# Design review: a minibinder for a Salmonella enterica YcxB family protein

Target, the YcxB family protein (possibly a single domain of it): MLHNDQKEKEDGEISVHLKINRFYIEQIQMPGSIKAFWNYTKKVYRGNGFIFIQRMDNRCIVIPERIFTSEDDIIKLYDYIKEQISKHKR

Starting binder, 85 residues: MSKEEFEEVLKELKKMGVNLPVGDKDGKPTIIIDGDNINIFYPYIKFSKEEIRKLKDFLEELEKEGVDKEIIKLLKKVLKYLEEQ

Here is the predicted structure of the unmutated complex.
Amino acid sequence: MLHNDQKEKEDGEISVHLKINRFYIEQIQMPGSIKAFWNYTKKVYRGNGFIFIQRMDNRCIVIPERIFTSEDDIIKLYDYIKEQISKHKR
Amino acid sequence: MSKEEFEEVLKELKKMGVNLPVGDKDGKPTIIIDGDNINIFYPYIKFSKEEIRKLKDFLEELEKEGVDKEIIKLLKKVLKYLEEQ
Repeated sequence: MLHNDQKEKEDGEISVHLKINRFYIEQIQMPGSIKAFWNYTKKVYRGNGFIFIQRMDNRCIVIPERIFTSEDDIIKLYDYIKEQISKHKR
Repeated sequence: MSKEEFEEVLKELKKMGVNLPVGDKDGKPTIIIDGDNINIFYPYIKFSKEEIRKLKDFLEELEKEGVDKEIIKLLKKVLKYLEEQ
């Protein structure tokens, strides 16, 4: 397990948790979650301050871009998602 | 619509696999990298009237792109309620 210097700044009891890796993106919101494996992700859209990720079965993840502190981080995330979807298409 | 009706709309969206992170907070994300995982934590967001308008416009574009009309309809109901608050 890697040590990470960045700590939670917010009260962690009620928050949204985005988990992103080379296999999936998962949005965990109490009391539920949605996981989108990249090979089961249909498309990603970006516009008007939001990112919208659609699974093959039409379940969706909505991410407000306002949660990021820099435009560069938003672009990197969006490009990463597009790359992962493209890599996992059959 | 009432708060009870609003909560029912949110439940319907959840059944359709849509979780909109609506709340009463404004805050910065916390980012934790653990091996291959990027973890981003952020509060449930209080949407400003401008953000609601922008999301409405975005939903119209998504409908043109072929996103499920029922999902778009339910999201619009949520936004209408939030705008009236």

The binder's second strand pairs with the target strand running from Val16 to Ile20. Beside it lies a hydrophobic patch formed by target Val16, Leu18, Pro64 and Ile67, while the binder's second helix covers target Tyr45, Phe50 and Phe52. Target Arg22, Lys43 and Arg66 form salt bridges with the binder. Nothing here is measured: all structures and effects on binding are computed predictions.

Each step edits the reference, meaning the best binder so far, and is compared with it.

Step 1. With Ile33→Thr and Lys46→Gln, predicted binding is reduced. Binder position 33 has no stable target contact in either form, and position 46 keeps its backbone hydrogen bond to target Arg66. Binder Asn39 stops packing against target His17, but the contacts do not identify the responsible edit. Both are dropped.

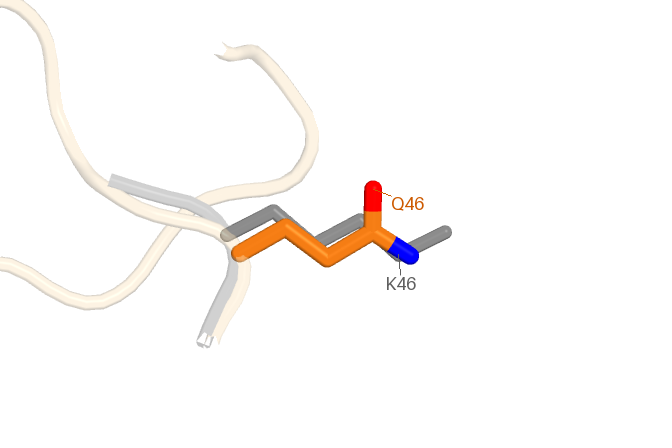
Lys46→Gln, with the old side chain gray and the new one orange; target residues, blue in close-ups, are too distant to appear here. The close-ups each come from a single predicted structure, whose polar contacts are dashed; only those that persist from model to model count as bonds in the text.

Step 2. Leu55→Phe leaves predicted binding essentially unchanged. In the second helix, the ring keeps leucine's contact with target Phe50 and also reaches target Val62. Packing against target His17 and Asn58 is lost elsewhere, possibly offsetting that gain. Leucine stays.

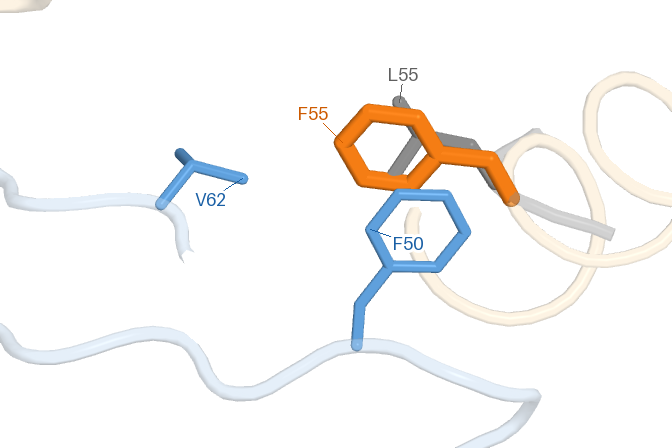
Leu55→Phe beside target Phe50 and Val62.

Step 3. Asn19→Glu, Pro43→Asn, Phe58→Val and Asp68→His together sharply reduce predicted binding. No reliable bound arrangement emerges, and the set is discarded. In the reference, binder Phe58 spans target Tyr45 through Asn48, plus Phe50 and Phe52. Valine is probably too small for that surface, though any of the four edits could contribute.

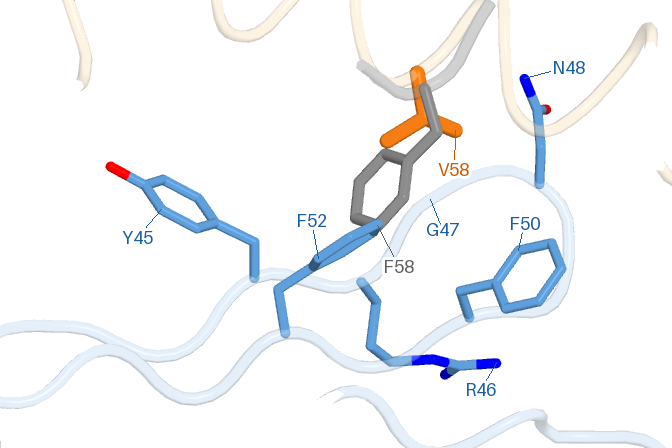
Phe58→Val with target Tyr45 through Asn48, Phe50 and Phe52.

Step 4. Asn19→Asp improves predicted binding. This loop residue previously just rested against target Gln29; it now also hydrogen-bonds to it and makes a backbone hydrogen bond with target Gln27. A carboxylate is a good acceptor for a glutamine amide, which may explain the gain. Asp19 enters the reference.

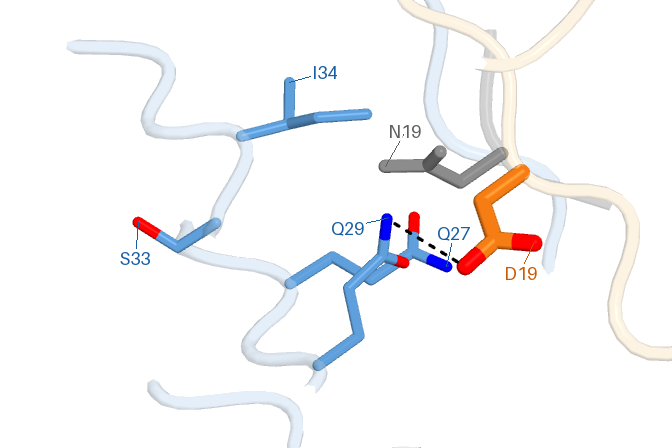
Asn19→Asp among target Gln27, Gln29, Ser33 and Ile34.

Step 5. When Lys14→Arg accompanies Tyr42→Ile, predicted binding is improved. Binder Arg14, in the first helix, hydrogen-bonds to the backbone of target Ser15, whereas lysine only grazed target Gln29. Binder Ile42, a branched residue suited to strands, extends the backbone pairing to target Ser15 and trades target Pro64 for Ile63. Binder Asp19 loses its new hydrogen bonds. Neither edit can be credited alone, and both carry forward.

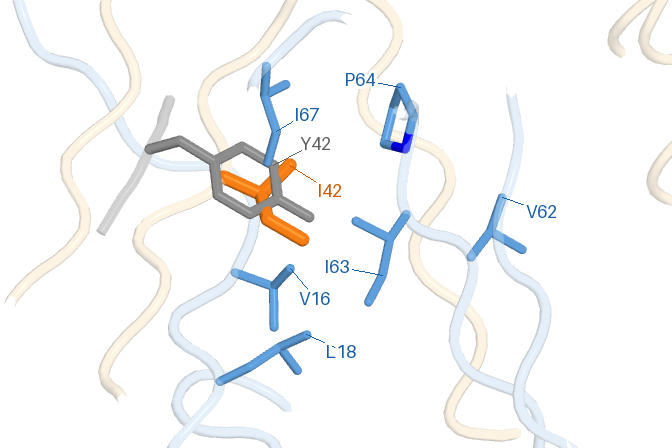
Tyr42→Ile against target Val16, Leu18, Ile63, Pro64 and Ile67.

Step 6. Pro21→Leu, Asp26→Glu, Ile40→Trp and Ile42→Tyr greatly reduce predicted binding, and the binder cannot be placed with confidence. In the reference, binder Ile40 pairs with target Leu18 and nestles against target Phe68 and Leu77. Tryptophan may overcrowd that space, but its effect is not isolated. None is kept.

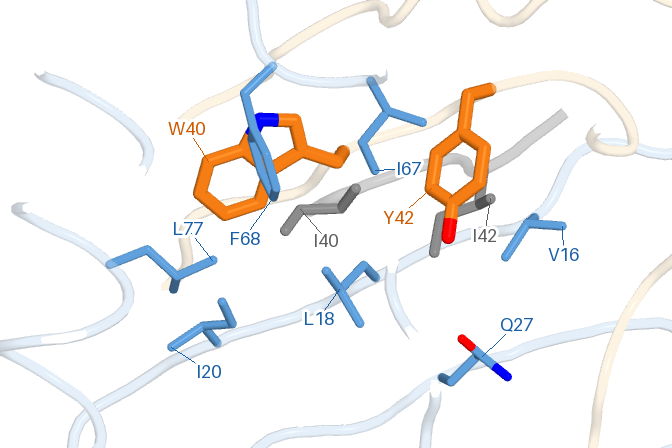
Ile42→Tyr and Ile40→Trp with target Val16, Leu18, Ile67, Phe68 and Leu77.

Step 7. Leu55→Phe, now on the updated reference, leaves predicted binding about the same. The ring again adds target Val62 to the existing contact with target Phe50. That extra hydrophobic contact appears to be worth little, and the reference stands.

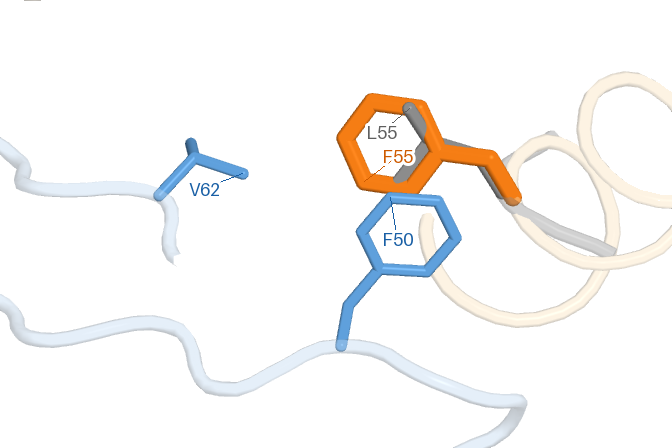
Leu55→Phe next to target Phe50 and Val62.

Step 8. After Asp36→Ala, Asp57→Glu, Leu62→Phe and Ile71→Leu, predicted binding is reduced. Binder positions 36 and 57 remain peripheral, position 62 still covers target Tyr45 and Phe52, and position 71 shifts from target Cys60 to Arg59. Despite gains elsewhere, binder Phe58 loses target Asn48 and binder Val67 loses target Phe52. The helices may fit less well, though no single edit can be blamed. All are dropped.

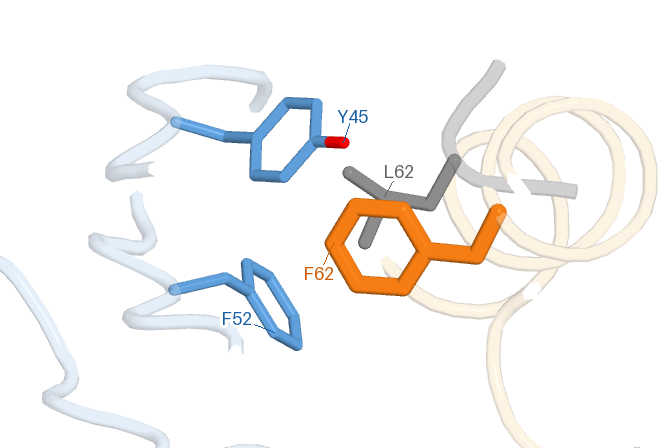
Leu62→Phe against target Tyr45 and Phe52.

Step 9. Phe41→Leu, Leu55→Phe, Asp57→Ile and Leu75→Ile leave predicted binding effectively unchanged. Each position keeps its partners: on the binder strand, Leu41 lies against target Ile14 and His17 just as phenylalanine did. This suggests that a ring is not essential there. The reference is retained.

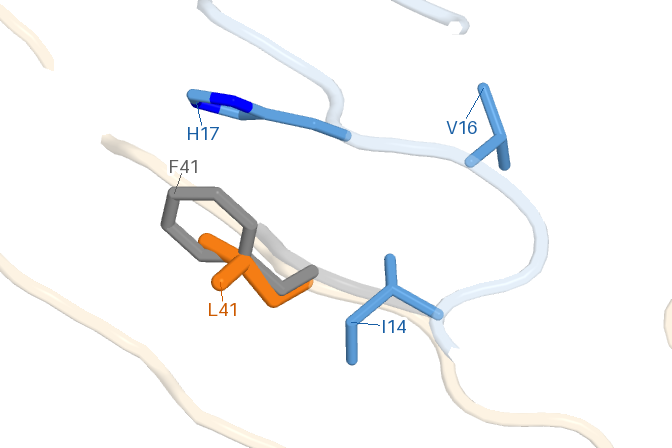
Phe41→Leu with target Ile14, Val16 and His17.

Step 10. With Ile40→Val, Phe41→His, Ile42→Ala and Leu75→Lys, predicted binding is strongly reduced, and no trustworthy complex is modelled. Shrinking binder positions 40 and 42 plausibly removes packing against target Val16, Leu18, Ile67 and Phe68, while lysine could disturb the third helix. These possibilities cannot be separated, and the set is discarded.

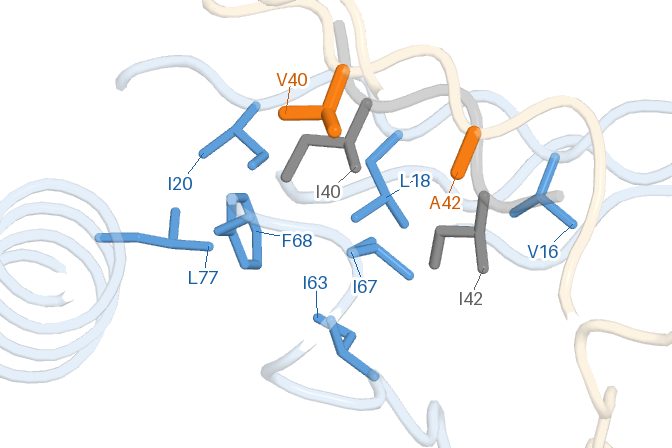
Ile42→Ala and Ile40→Val with target Val16, Leu18, Ile67, Phe68 and Leu77.

Step 11. Ile42→Phe with Leu55→Phe reduces predicted binding by a large margin. Binder Phe42 preserves the strand pairing and adds target Pro64, and position 55 stays on target Phe50, but binder Ile40 loses target Leu77. Since Leu55→Phe alone is neutral on this reference, adding Phe42 makes the difference, though the contacts scarcely explain its size. Neither is kept.

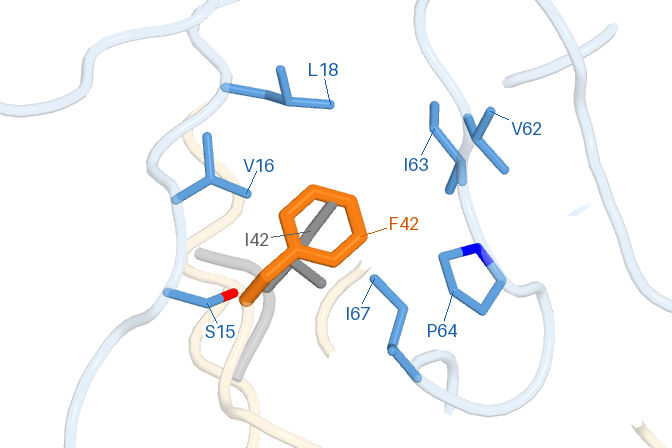
Ile42→Phe among target Ser15, Val16, Leu18, Ile63, Pro64 and Ile67.

Step 12. The reversal Asp19→Asn leaves predicted binding roughly unchanged. Aspartate here only rests against target Val16; asparagine adds hydrogen bonds to target Ser15 and Gln29, while binder Ile40 loses target Phe68. Aspartate's earlier advantage therefore seems to depend on its surroundings. Asp19 stays.

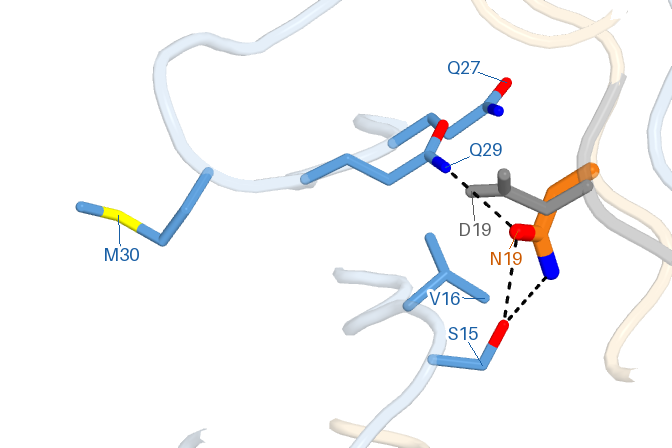
Asp19→Asn near target Ser15, Val16, Gln27 and Gln29.

Step 13. With Gly17→Asp, predicted binding is about level. The loop keeps its backbone hydrogen bond to target Gln27, and the new side chain meets target Ile34 and forms a salt bridge with target Arg59. The cost of stripping water from the charges may cancel the benefit. Glycine remains.

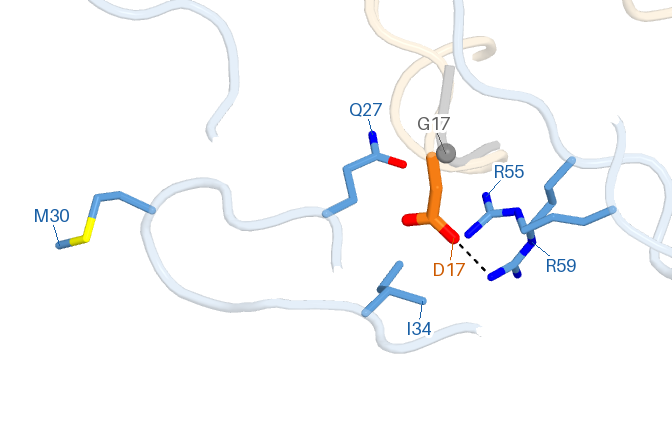
Gly17→Asp with target Gln27, Ile34 and Arg59.

Step 14. Ile42→Phe and Phe47→Tyr sharply reduce predicted binding. Both residues keep their partners and add target Pro64, but contacts with target Ile14, Gln27 and Phe68 are lost elsewhere. A second large loss involving binder Phe42 suggests that it unsettles neighbouring packing, although Tyr47 is untested alone. Both are dropped.

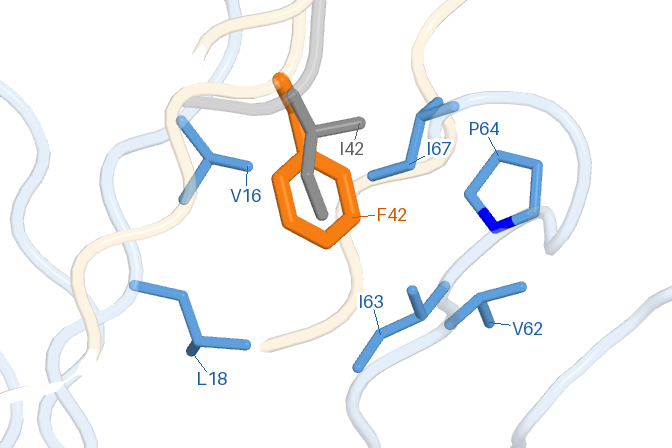
Ile42→Phe against target Val16, Leu18, Ile63, Pro64 and Ile67.

Step 15. Leu55→Phe plus Leu75→Met makes no appreciable change to predicted binding. Binder Phe55 reaches target Val62, and the flexible methionine settles against target Phe52, which Leu75 only brushed. Binder Ile40 loses target Phe68, perhaps balancing these additions. The reference stands.

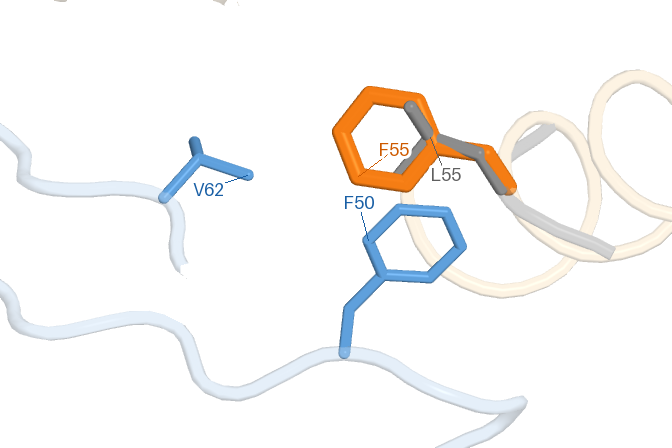
Leu55→Phe alongside target Phe50 and Val62.

Step 16. Ile42→Tyr, Tyr44→Lys, Glu51→Ser and Glu61→Lys improve predicted binding. Binder Tyr42 regains target Pro64 while giving up target Ile63 and the pairing with Ser15. Binder Lys44 replaces tyrosine's packing along target Glu13 to Ser15 with a backbone hydrogen bond to target Ile14 and contact with target Gln29. Binder Ser51 forfeits a salt bridge to target Arg66, and position 61 has no lasting contact either way. Binder Gly17 also pairs with target Cys60, as it did at the start. The backbone bonds may underlie the gain, but no edit is isolated. All four join the reference.

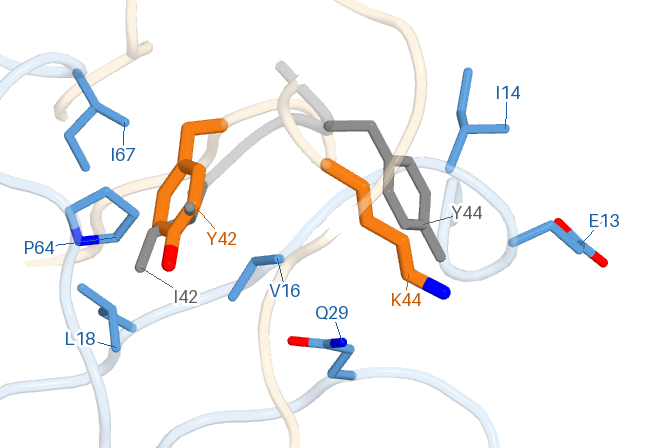
Ile42→Tyr and Tyr44→Lys with target Glu13, Ile14, Val16, Gln29 and Pro64.

Step 17. On this reference, Leu55→Phe greatly reduces predicted binding. Leucine now already reaches target Phe50 and Phe52, so the ring adds no partner, while binder Phe58 loses target Asn48 and binder Leu75 loses target Phe52. Bulk tolerated earlier may now displace its neighbours. Leucine stays.

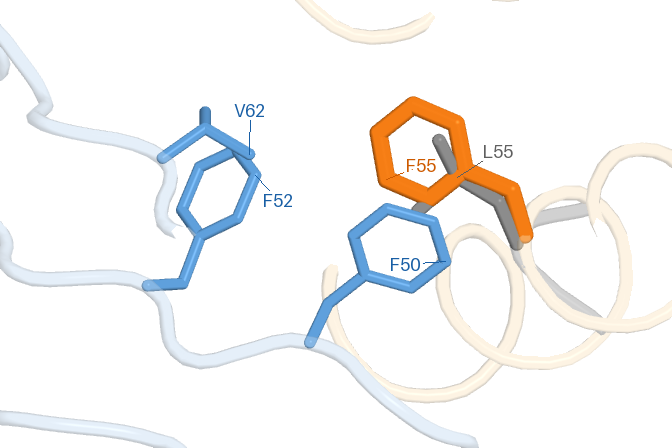
Leu55→Phe with target Phe50, Phe52 and Val62.

Step 18. Asp68→Lys reduces predicted binding. This loop position loses its glancing contact with target Asn58, and binder Phe58, Val67 and Leu75 lose target Phe50, Tyr45 and Phe52, respectively. Reversing the charge may shift the flanking helices, outweighing a new backbone hydrogen bond between binder Glu65 and target Gln54. The edit is dropped.

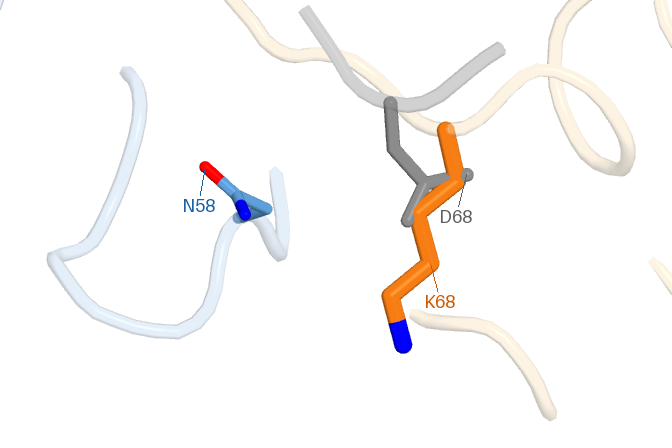
Asp68→Lys near target Asn58.

The best design is the reference from step 16, with predicted binding greatly improved over the start. It carries Lys14→Arg, Asn19→Asp, Tyr44→Lys, Glu51→Ser and Glu61→Lys, with position 42 back at tyrosine.

Final binder: MSKEEFEEVLKELRKMGVDLPVGDKDGKPTIIIDGDNINIFYPKIKFSKESIRKLKDFLEKLEKEGVDKEIIKLLKKVLKYLEEQ

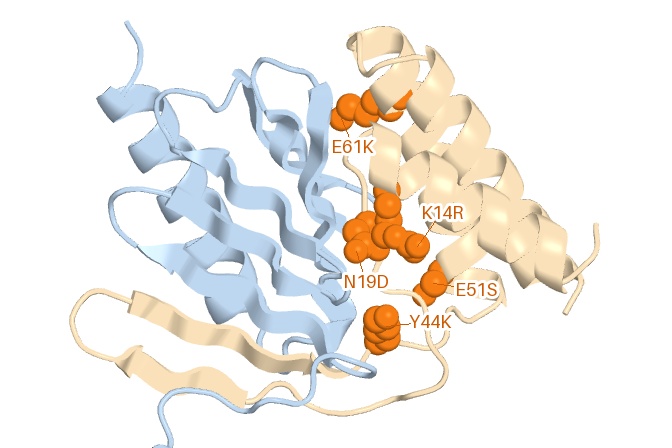
The final complex, with the target pale blue, the binder pale orange and side chains that differ from the start as orange spheres.

The predictions favor a binder whose positions 38, 40, 42 and 44 pair backbone to backbone with target Ile20, Leu18, Val16 and Ile14. They support isoleucine at 40 and tyrosine or isoleucine at 42, depending on the accompanying residues. Phenylalanine at 42 is best avoided, and combinations that enlarge or shrink position 40 fare badly. Position 41 appears to accept either phenylalanine or leucine, and a short polar residue, aspartate or in some settings asparagine, suits position 19 near target Gln29.

Over target Tyr45, Phe50 and Phe52, the predictions favor a hydrophobic helix face of binder Leu55, Phe58 and Leu62, with aspartate rather than lysine at 68. Phenylalanine at 55 never helps and can be very costly. Extra packing or an added salt bridge does not by itself improve predicted binding, and an edit that is neutral on one reference needs checking again on the next.